# Mutating a helical minibinder against a Paenibacillus transporter

A phenylalanine on a loop of the target, just after an arginine, is the landmark of this binding site. Beyond it runs a hydrophobic strand, and nearby lies a proline-rich loop. The target is a transporter from Paenibacillus, possibly a single domain of it, and the binder is a helical protein of 91 residues. All structures and binding effects here are model predictions, not experimental findings.

Target sequence: MSYMYPTPHFGPPPGHPSPPHGHHLPPVFPPPHFEPPIPAHFVNPRAISHCLFRNTFVWLNNGNRFWFFPTSVGFATVSGFWWTGRFWLVFVLPLREIRSFTCF

Starting binder: SNLVKDFVKATKKAVKLAEKKRKAGEKLTKKERKDASKKQKDKFDAVLAAPTLSKEDKKLFNKFLAKQKDVINNGVKDDAELIAILDDLLQ

Predicted complex (target, then binder):
């Protein structure tokens, strides 16, 4: 079986045929098993709105890091699903706590 | 007026299901993960959609955010620790 590394965010052109189904639904599958490299450039936390409904790896300012599935961006928070290691749990993440992220 | 409490209760139900399965040596099925997460999400969406929250709901939501910050900083060891955090919020 061939190994396939998912391409982060710069992926296929607009009009990709298989958009996510219900926006309020949790992800069907667990996140990827790998940990991506942290982006070398500055990442504005509000840009996480471009990762809505995508598997998103998040690095926090405090050094914690985890898979997240963002579903909504508010004024000062992003809401979504945090991968607990076994299931997805709704999690509210303050934008100011985010050091960086990359989504797939 | 109990929107946040209902959200915390739904969160606890999801974690308790995961704990029950782990203790039995079983994995959550795809349907179980989806259903538990959806039930929690529905209650959270109701909190977000409310034009105002009651004093009690605002207080509980602030407590939830503080406990979530603790989880962010320290992690959790297992489902029992998450359940204890959620029980503290509900008391």
């Amino acid at each position: 079986m061939s190994y396939m590394y998912p391409t982060p965010h710069f992926g296929p052109p607009p009009g990709h045929p298989s958009p996510p189904h219900g926006h309020h639904l949790p992800p069907v599958f667990p996140p990827p098993h790998f940990e991506p490299p942290i982006p070398a450039h500055f990442v504005n936390p509000r840009a996480i709105s471009h990762c809505l409904f995508r598997n998103t790896f998040v690095w926090l300012n405090n050094g914690n890091r985890f898979w997240f599935f963002p579903t909504s961006v508010g004024f000062a928070t992003v809401s979504g699903f945090w991968w607990t290691g076994r299931f997805w749990l709704v999690f509210v993440l303050p934008l100011r706590e985010i050091r960086s992220f990359t989504c797939f | 007026s109990n929107l946040v409490k209902d959200f915390v209760k739904a969160t606890k139900k999801a974690v308790k299901l995961a704990e029950k399965k782990r203790k039995a040596g079983e994995k959550l099925t795809k349907k179980e993960r989806k259903d538990a997460s959806k039930k929690q999400k529905d209650k959270f969406d109701a909190v977000l959609a409310a034009p105002t929250l009651s004093k009690e709901d605002k207080k509980l939501f602030n407590k939830f955010l503080a406990k979530q910050k603790d989880v962010i900083n320290n992690g959790v060891k297992d489902d029992a620790e998450l359940i204890a955090i959620l029980d503290d919020l509900l008391q």

Initially, binder helix 1 meets the landmark, target F87, helix 2 spans the proline-rich loop and the strand around target V90, and helix 3 reaches target F91 and V92. Each mutant is compared with its parent, the best design so far.

## A18->V

Engineered into the parent, A18->V is predicted to loosen binding. Binder A18, in helix 1, rests against target F87. The mutant cannot be placed reliably on the target, so its contacts are unknown, but a branched side chain may crowd a spot that suits a methyl group.

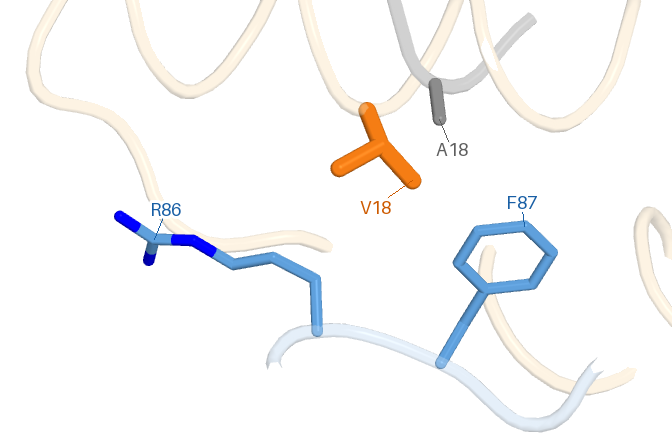
Binder A18->V beside target R86 and F87, with the old side chain gray, the new one orange and target residues blue. These views use one predicted model apiece and draw its polar contacts as dashes; only those that persist from model to model count as bonds in the text.

## K41->H and Q68->V

Introducing K41->H and Q68->V decreases the predicted affinity. In the parent, K41 of helix 2 lies against target H24, F81 and V90, while Q68 of helix 3 touches target F91 and V92 and hydrogen-bonds to the V92 backbone. A valine side chain cannot make that bond, but with no dependable pose and both changes made together, the cause remains open.

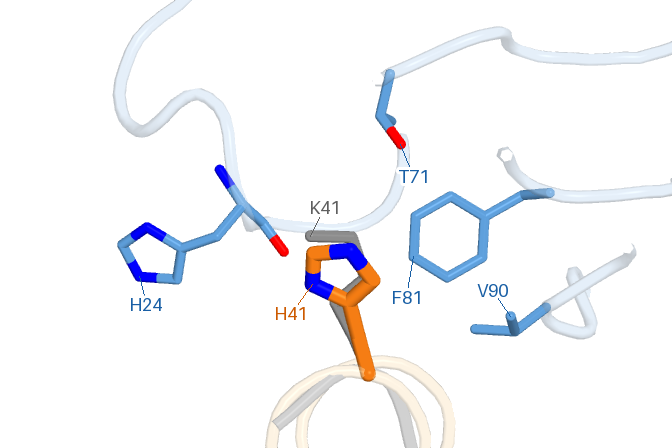
K41->H laid onto the parent's pose, with target H24, T71, F81 and V90.

## R33->Y and Q40->I

For the mutant with R33->Y and Q40->I, the modelled interface binds worse. Both positions are in helix 2: R33 touches target F87, and Q40 contacts target L89 and V90 while hydrogen-bonding to the V90 backbone. Isoleucine gives up the amide that can pair with a strand's edge. That is a plausible cost, although the pose is uncertain and the tyrosine may also contribute.

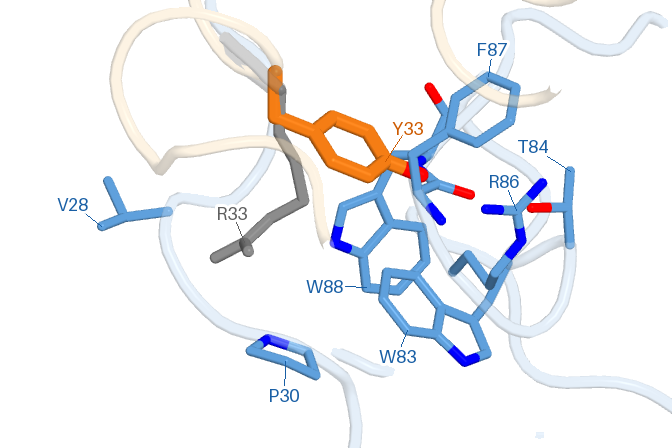
R33->Y laid onto the parent's pose, amid target V28, P30, W83, R86, F87 and W88.

## K30->F

The K30->F mutant's affinity is estimated to be much higher than the parent's. Early in helix 2, lysine touches target V28, whereas phenylalanine covers both V28 and F29. An aromatic ring probably suits this nonpolar stretch of loop better than a charged chain does.

Other contacts adjust. Binder V15 and K34 pick up target F87 and V28, respectively, and binder S37 moves its hydrogen bond from the backbone of target W88 to that of P27. Binder T11 slips from target L89, and binder R33 from F87. The mutant becomes the parent.

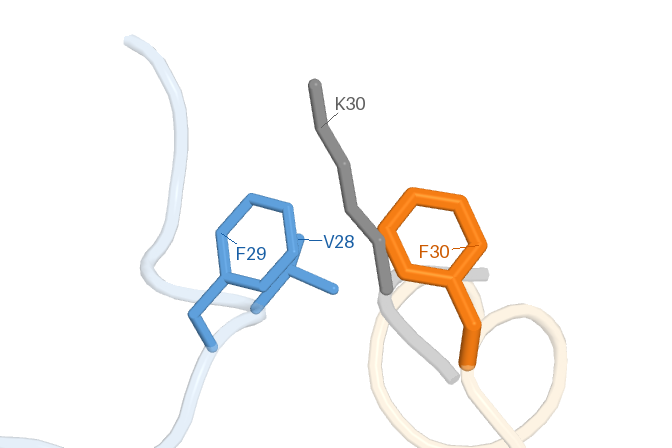
K30->F beside target V28 and F29.

## K41->F

K41->F likely makes the binder much looser than the parent. Binder K41 now hydrogen-bonds to the backbone of target H24 and lies along P26, T71 and F81. The phenylalanine side chain cannot supply that bond, which may matter here, but the mutant has no trustworthy pose to confirm it.

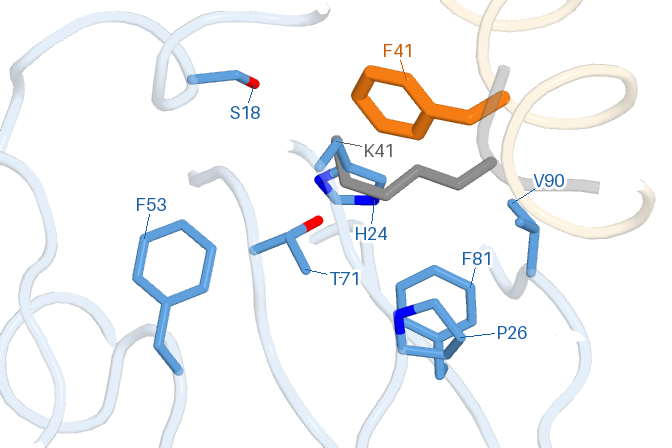
K41->F among target H24, P26, F53, T71, F81 and V90.

## R22->Q

Here is the prediction for R22->Q: binding is sharply down. Binder R22, in helix 1, touches target R86 despite their like charges, and glutamine replaces this pairing with a hydrogen bond. However, the whole pose shifts. Binder T11, A14 and L28 gain contacts, while V15 loses target F87, F30 loses target F29, and R33 loses its hydrogen bond to the target V28 backbone. These distant losses may outweigh the local repair.

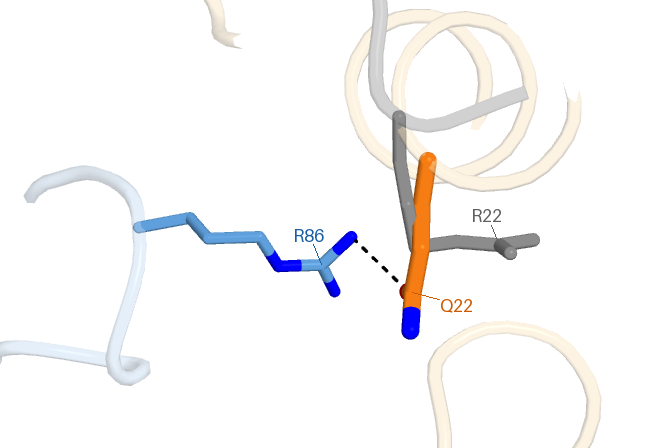
R22->Q next to target R86.

## T11->L

Built into the parent, T11->L tightens predicted binding. Threonine in helix 1 only grazes target L89, while leucine settles against both L89 and V90. Its longer, nonpolar side chain appears to fill a gap over the hydrophobic strand. Binder R33 also gains target W83, and binder S37 loses some contact with target P27. The mutation is carried forward with F30.

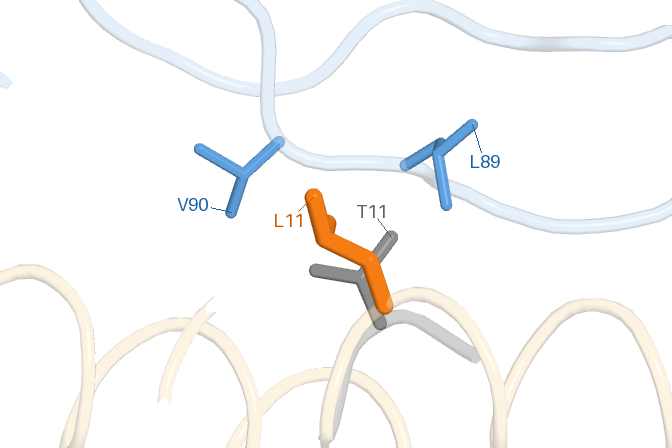
T11->L beside target L89 and V90.

## K34->Q and F44->L

Introducing K34->Q and F44->L into helix 2 lowers the computed affinity. Glutamine keeps the lysine's contact with target V28. Leucine, however, reaches only V90, where phenylalanine spans target S79, V90 and V92. Binder R33 gains target F87, but the smaller footprint at position 44 is the likelier explanation, though neither mutation is tested alone.

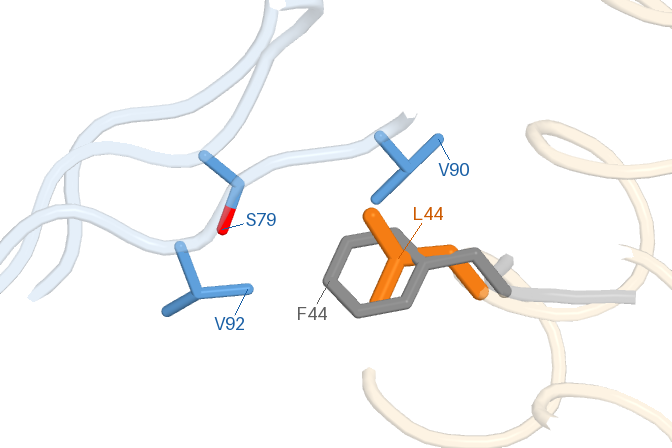
F44->L with target S79, V90 and V92.

## A18->L

With A18->L, the interface is predicted to bind far worse. Binder A18 touches target F87 and hydrogen-bonds through its backbone to R86, so the helix passes very close to the loop. Like valine, leucine yields no reliable pose. Together they suggest that this position has little room for a larger side chain.

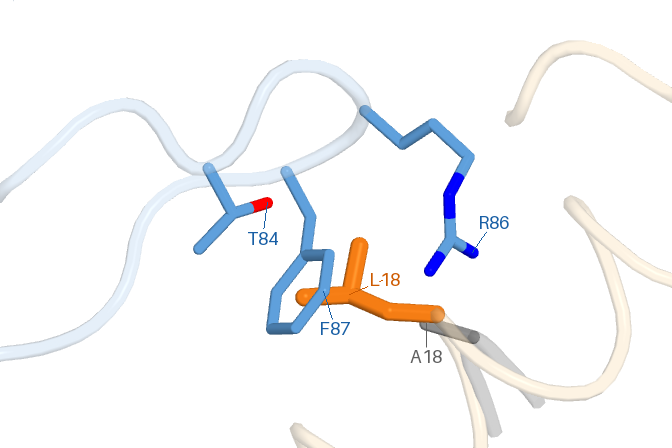
A18->L laid onto the parent's pose, near target T84, R86 and F87.

## A36->I

The A36->I mutant's affinity is estimated to be close to the parent's. Alanine in helix 2 has no lasting target contact, whereas isoleucine reaches target F87, as does binder L28. Meanwhile, binder R33 loses target W83 and binder S37 loses target F81. The gains and losses may cancel, and the parent stays.

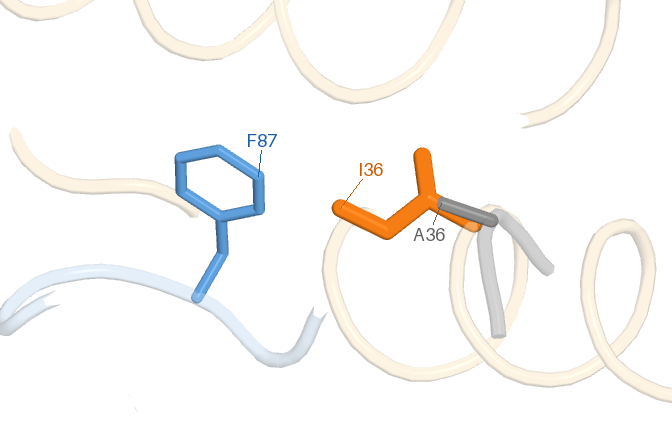
A36->I beside target F87.

## F44->H and Q68->Y

F44->H with Q68->Y likely gives a much looser binder. Histidine, smaller and more polar than phenylalanine, keeps target V90 but loses S79 and V92, just as leucine does. Tyrosine retains target F91 but hydrogen-bonds to the backbone of V90 instead of V92. Binder F30 and R33 also lose target F29 and W83, respectively. Both mutations withdraw from V92, and either could be responsible.

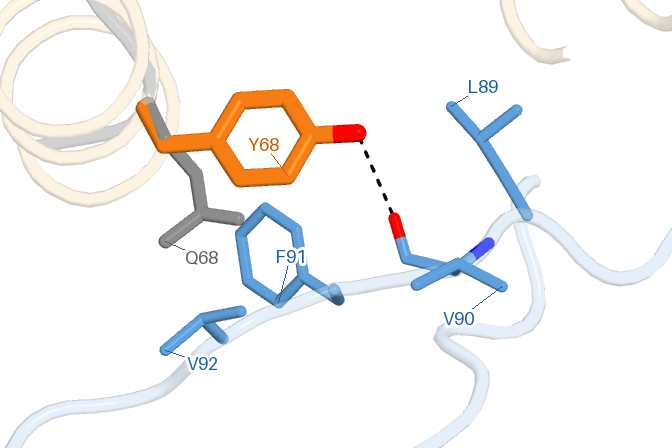
Q68->Y with target L89, V90, F91 and V92, the parent laid onto the new pose.

## E19->P and D42->H

The forecast for E19->P with D42->H is that binding is far down. Binder E19 only brushes target R86, and D42 has no steady partner. Proline makes a backbone hydrogen bond to R86 and histidine skims target H24, but binder A18 loses its bond to R86 and binder R22 loses contact with it. Binder I72 gains target L60. Proline lacks the amide hydrogen a helix needs, so distortion of helix 1 is a reasonable, unproven cause.

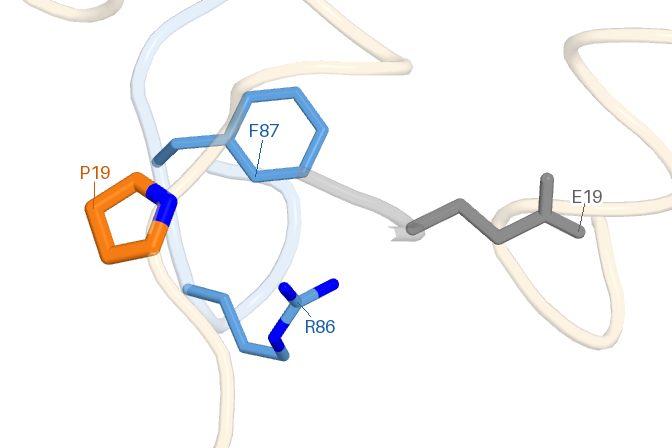
E19->P near target R86 and F87, the parent laid onto the new pose.

## D42->V

Engineered into the parent, D42->V is expected to preserve binding. Neither side chain at this helix 2 position touches the target consistently, which probably explains the tolerance. Binder N73 gains a hydrogen bond to target N62 without evident benefit, and the parent is retained.

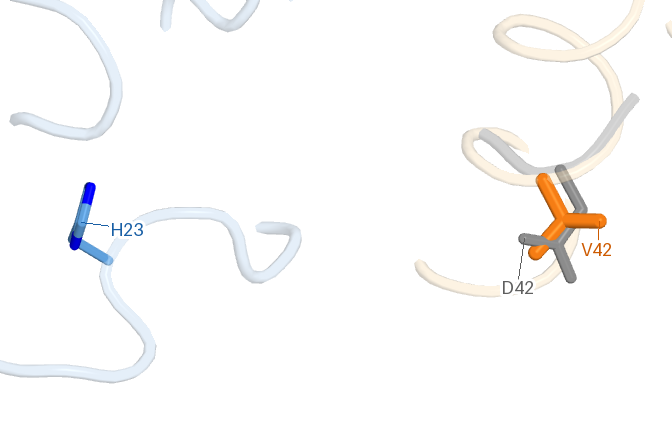
D42->V with target H23.

## K41->A

Introducing K41->A reduces the predicted affinity. In this parent, lysine lies against target L25, T71 and F81, while alanine makes only glancing contact with H24, P26, F81 and V90. Binder D45 gains hydrogen bonds to target H24, but binder R33 loses its bond to the target V28 backbone. A methyl group seems too short to fill this space.

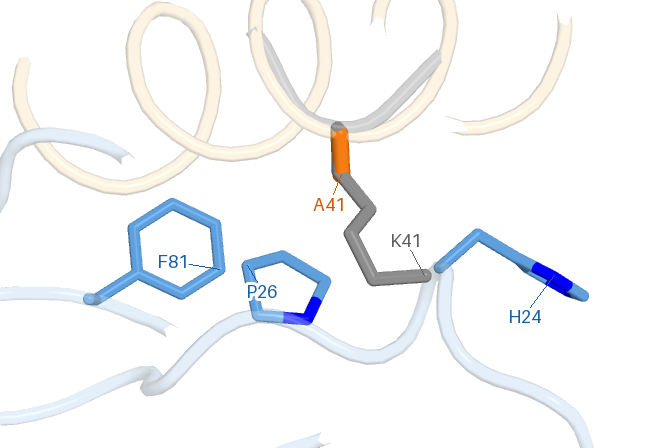
K41->A with target H24, P26 and F81, the parent laid onto the new pose.

## A36->I and K41->F

For the mutant with A36->I and K41->F, the modelled interface binds better. Isoleucine again reaches target F87, and phenylalanine nestles among target P26, F53, T71 and F81, a largely nonpolar setting suited to a ring. Binder A14 gains F87, while binder R33 and S37 lose target W83 and F81, respectively. Both mutations are carried forward.

A36->I alone is neutral in the same parent, so F41 appears to help when I36 is present. Yet K41->F alone fares far worse in the earlier parent, which lacks L11 and has K41 bonded to the target H24 backbone. Its value evidently depends on context, and these mutants cannot tell whether I36, L11 or both supply that context.

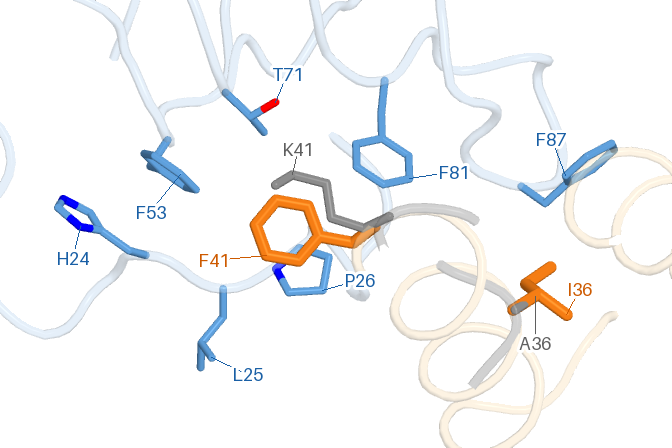
A36->I and K41->F with target L25, P26, F53, T71, F81 and F87.

## R33->Q

The R33->Q mutant's estimated affinity is about that of the parent. Arginine hydrogen-bonds to the target V28 backbone and touches P30. Glutamine instead bonds to the target R86 backbone and touches V28 and F87. Binder S37 regains target F81, while binder A14 and F30 lose target F87 and V28, respectively. This looks like an even exchange, and R33 stays.

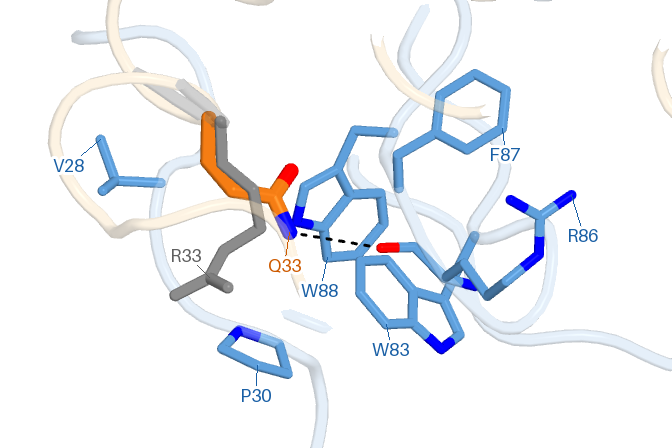
R33->Q among target V28, P30, W83, R86, F87 and W88.

## The resulting design

The best design carries T11->L, K30->F, A36->I and K41->F. It is predicted to bind far better than the start, with a confidently modelled interface.

Final binder: SNLVKDFVKALKKAVKLAEKKRKAGEKLTFKERKDISKKQFDKFDAVLAAPTLSKEDKKLFNKFLAKQKDVINNGVKDDAELIAILDDLLQ

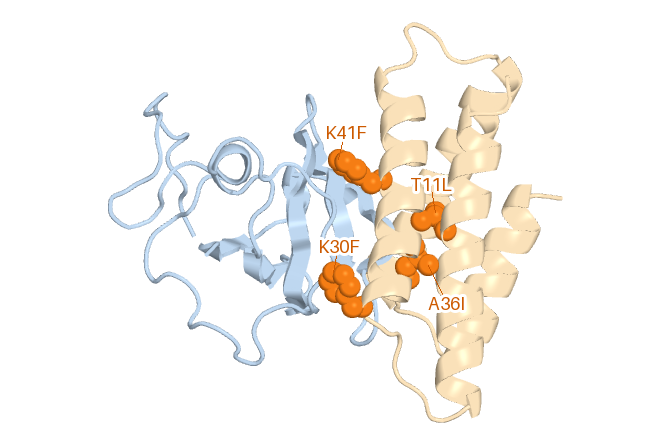
The final complex, with the target pale blue, the binder pale orange and side chains that differ from the start as orange spheres.

## What this target wants from a binder

The predictions favor nonpolar side chains matched to the available space: an aromatic ring at binder position 30 over target V28 and F29, and leucine at 11 against target L89 and V90. Phenylalanine at 41, near target F53 and F81, is favored in the company of L11 and I36. Around target F87, position 36 accepts isoleucine, whereas position 18 does best as alanine.

They also favor keeping binder F44 across target V90 and V92, and binder Q40 and Q68 bonded to the strand's backbone, although this evidence comes from paired mutations. Position 33 tolerates glutamine, and 42 tolerates valine.

The changes predicted to be worth avoiding are added bulk at 18, alanine at 41, probably proline in helix 1, and glutamine at 22, where relieving an apparent charge conflict with target R86 shifts the whole pose.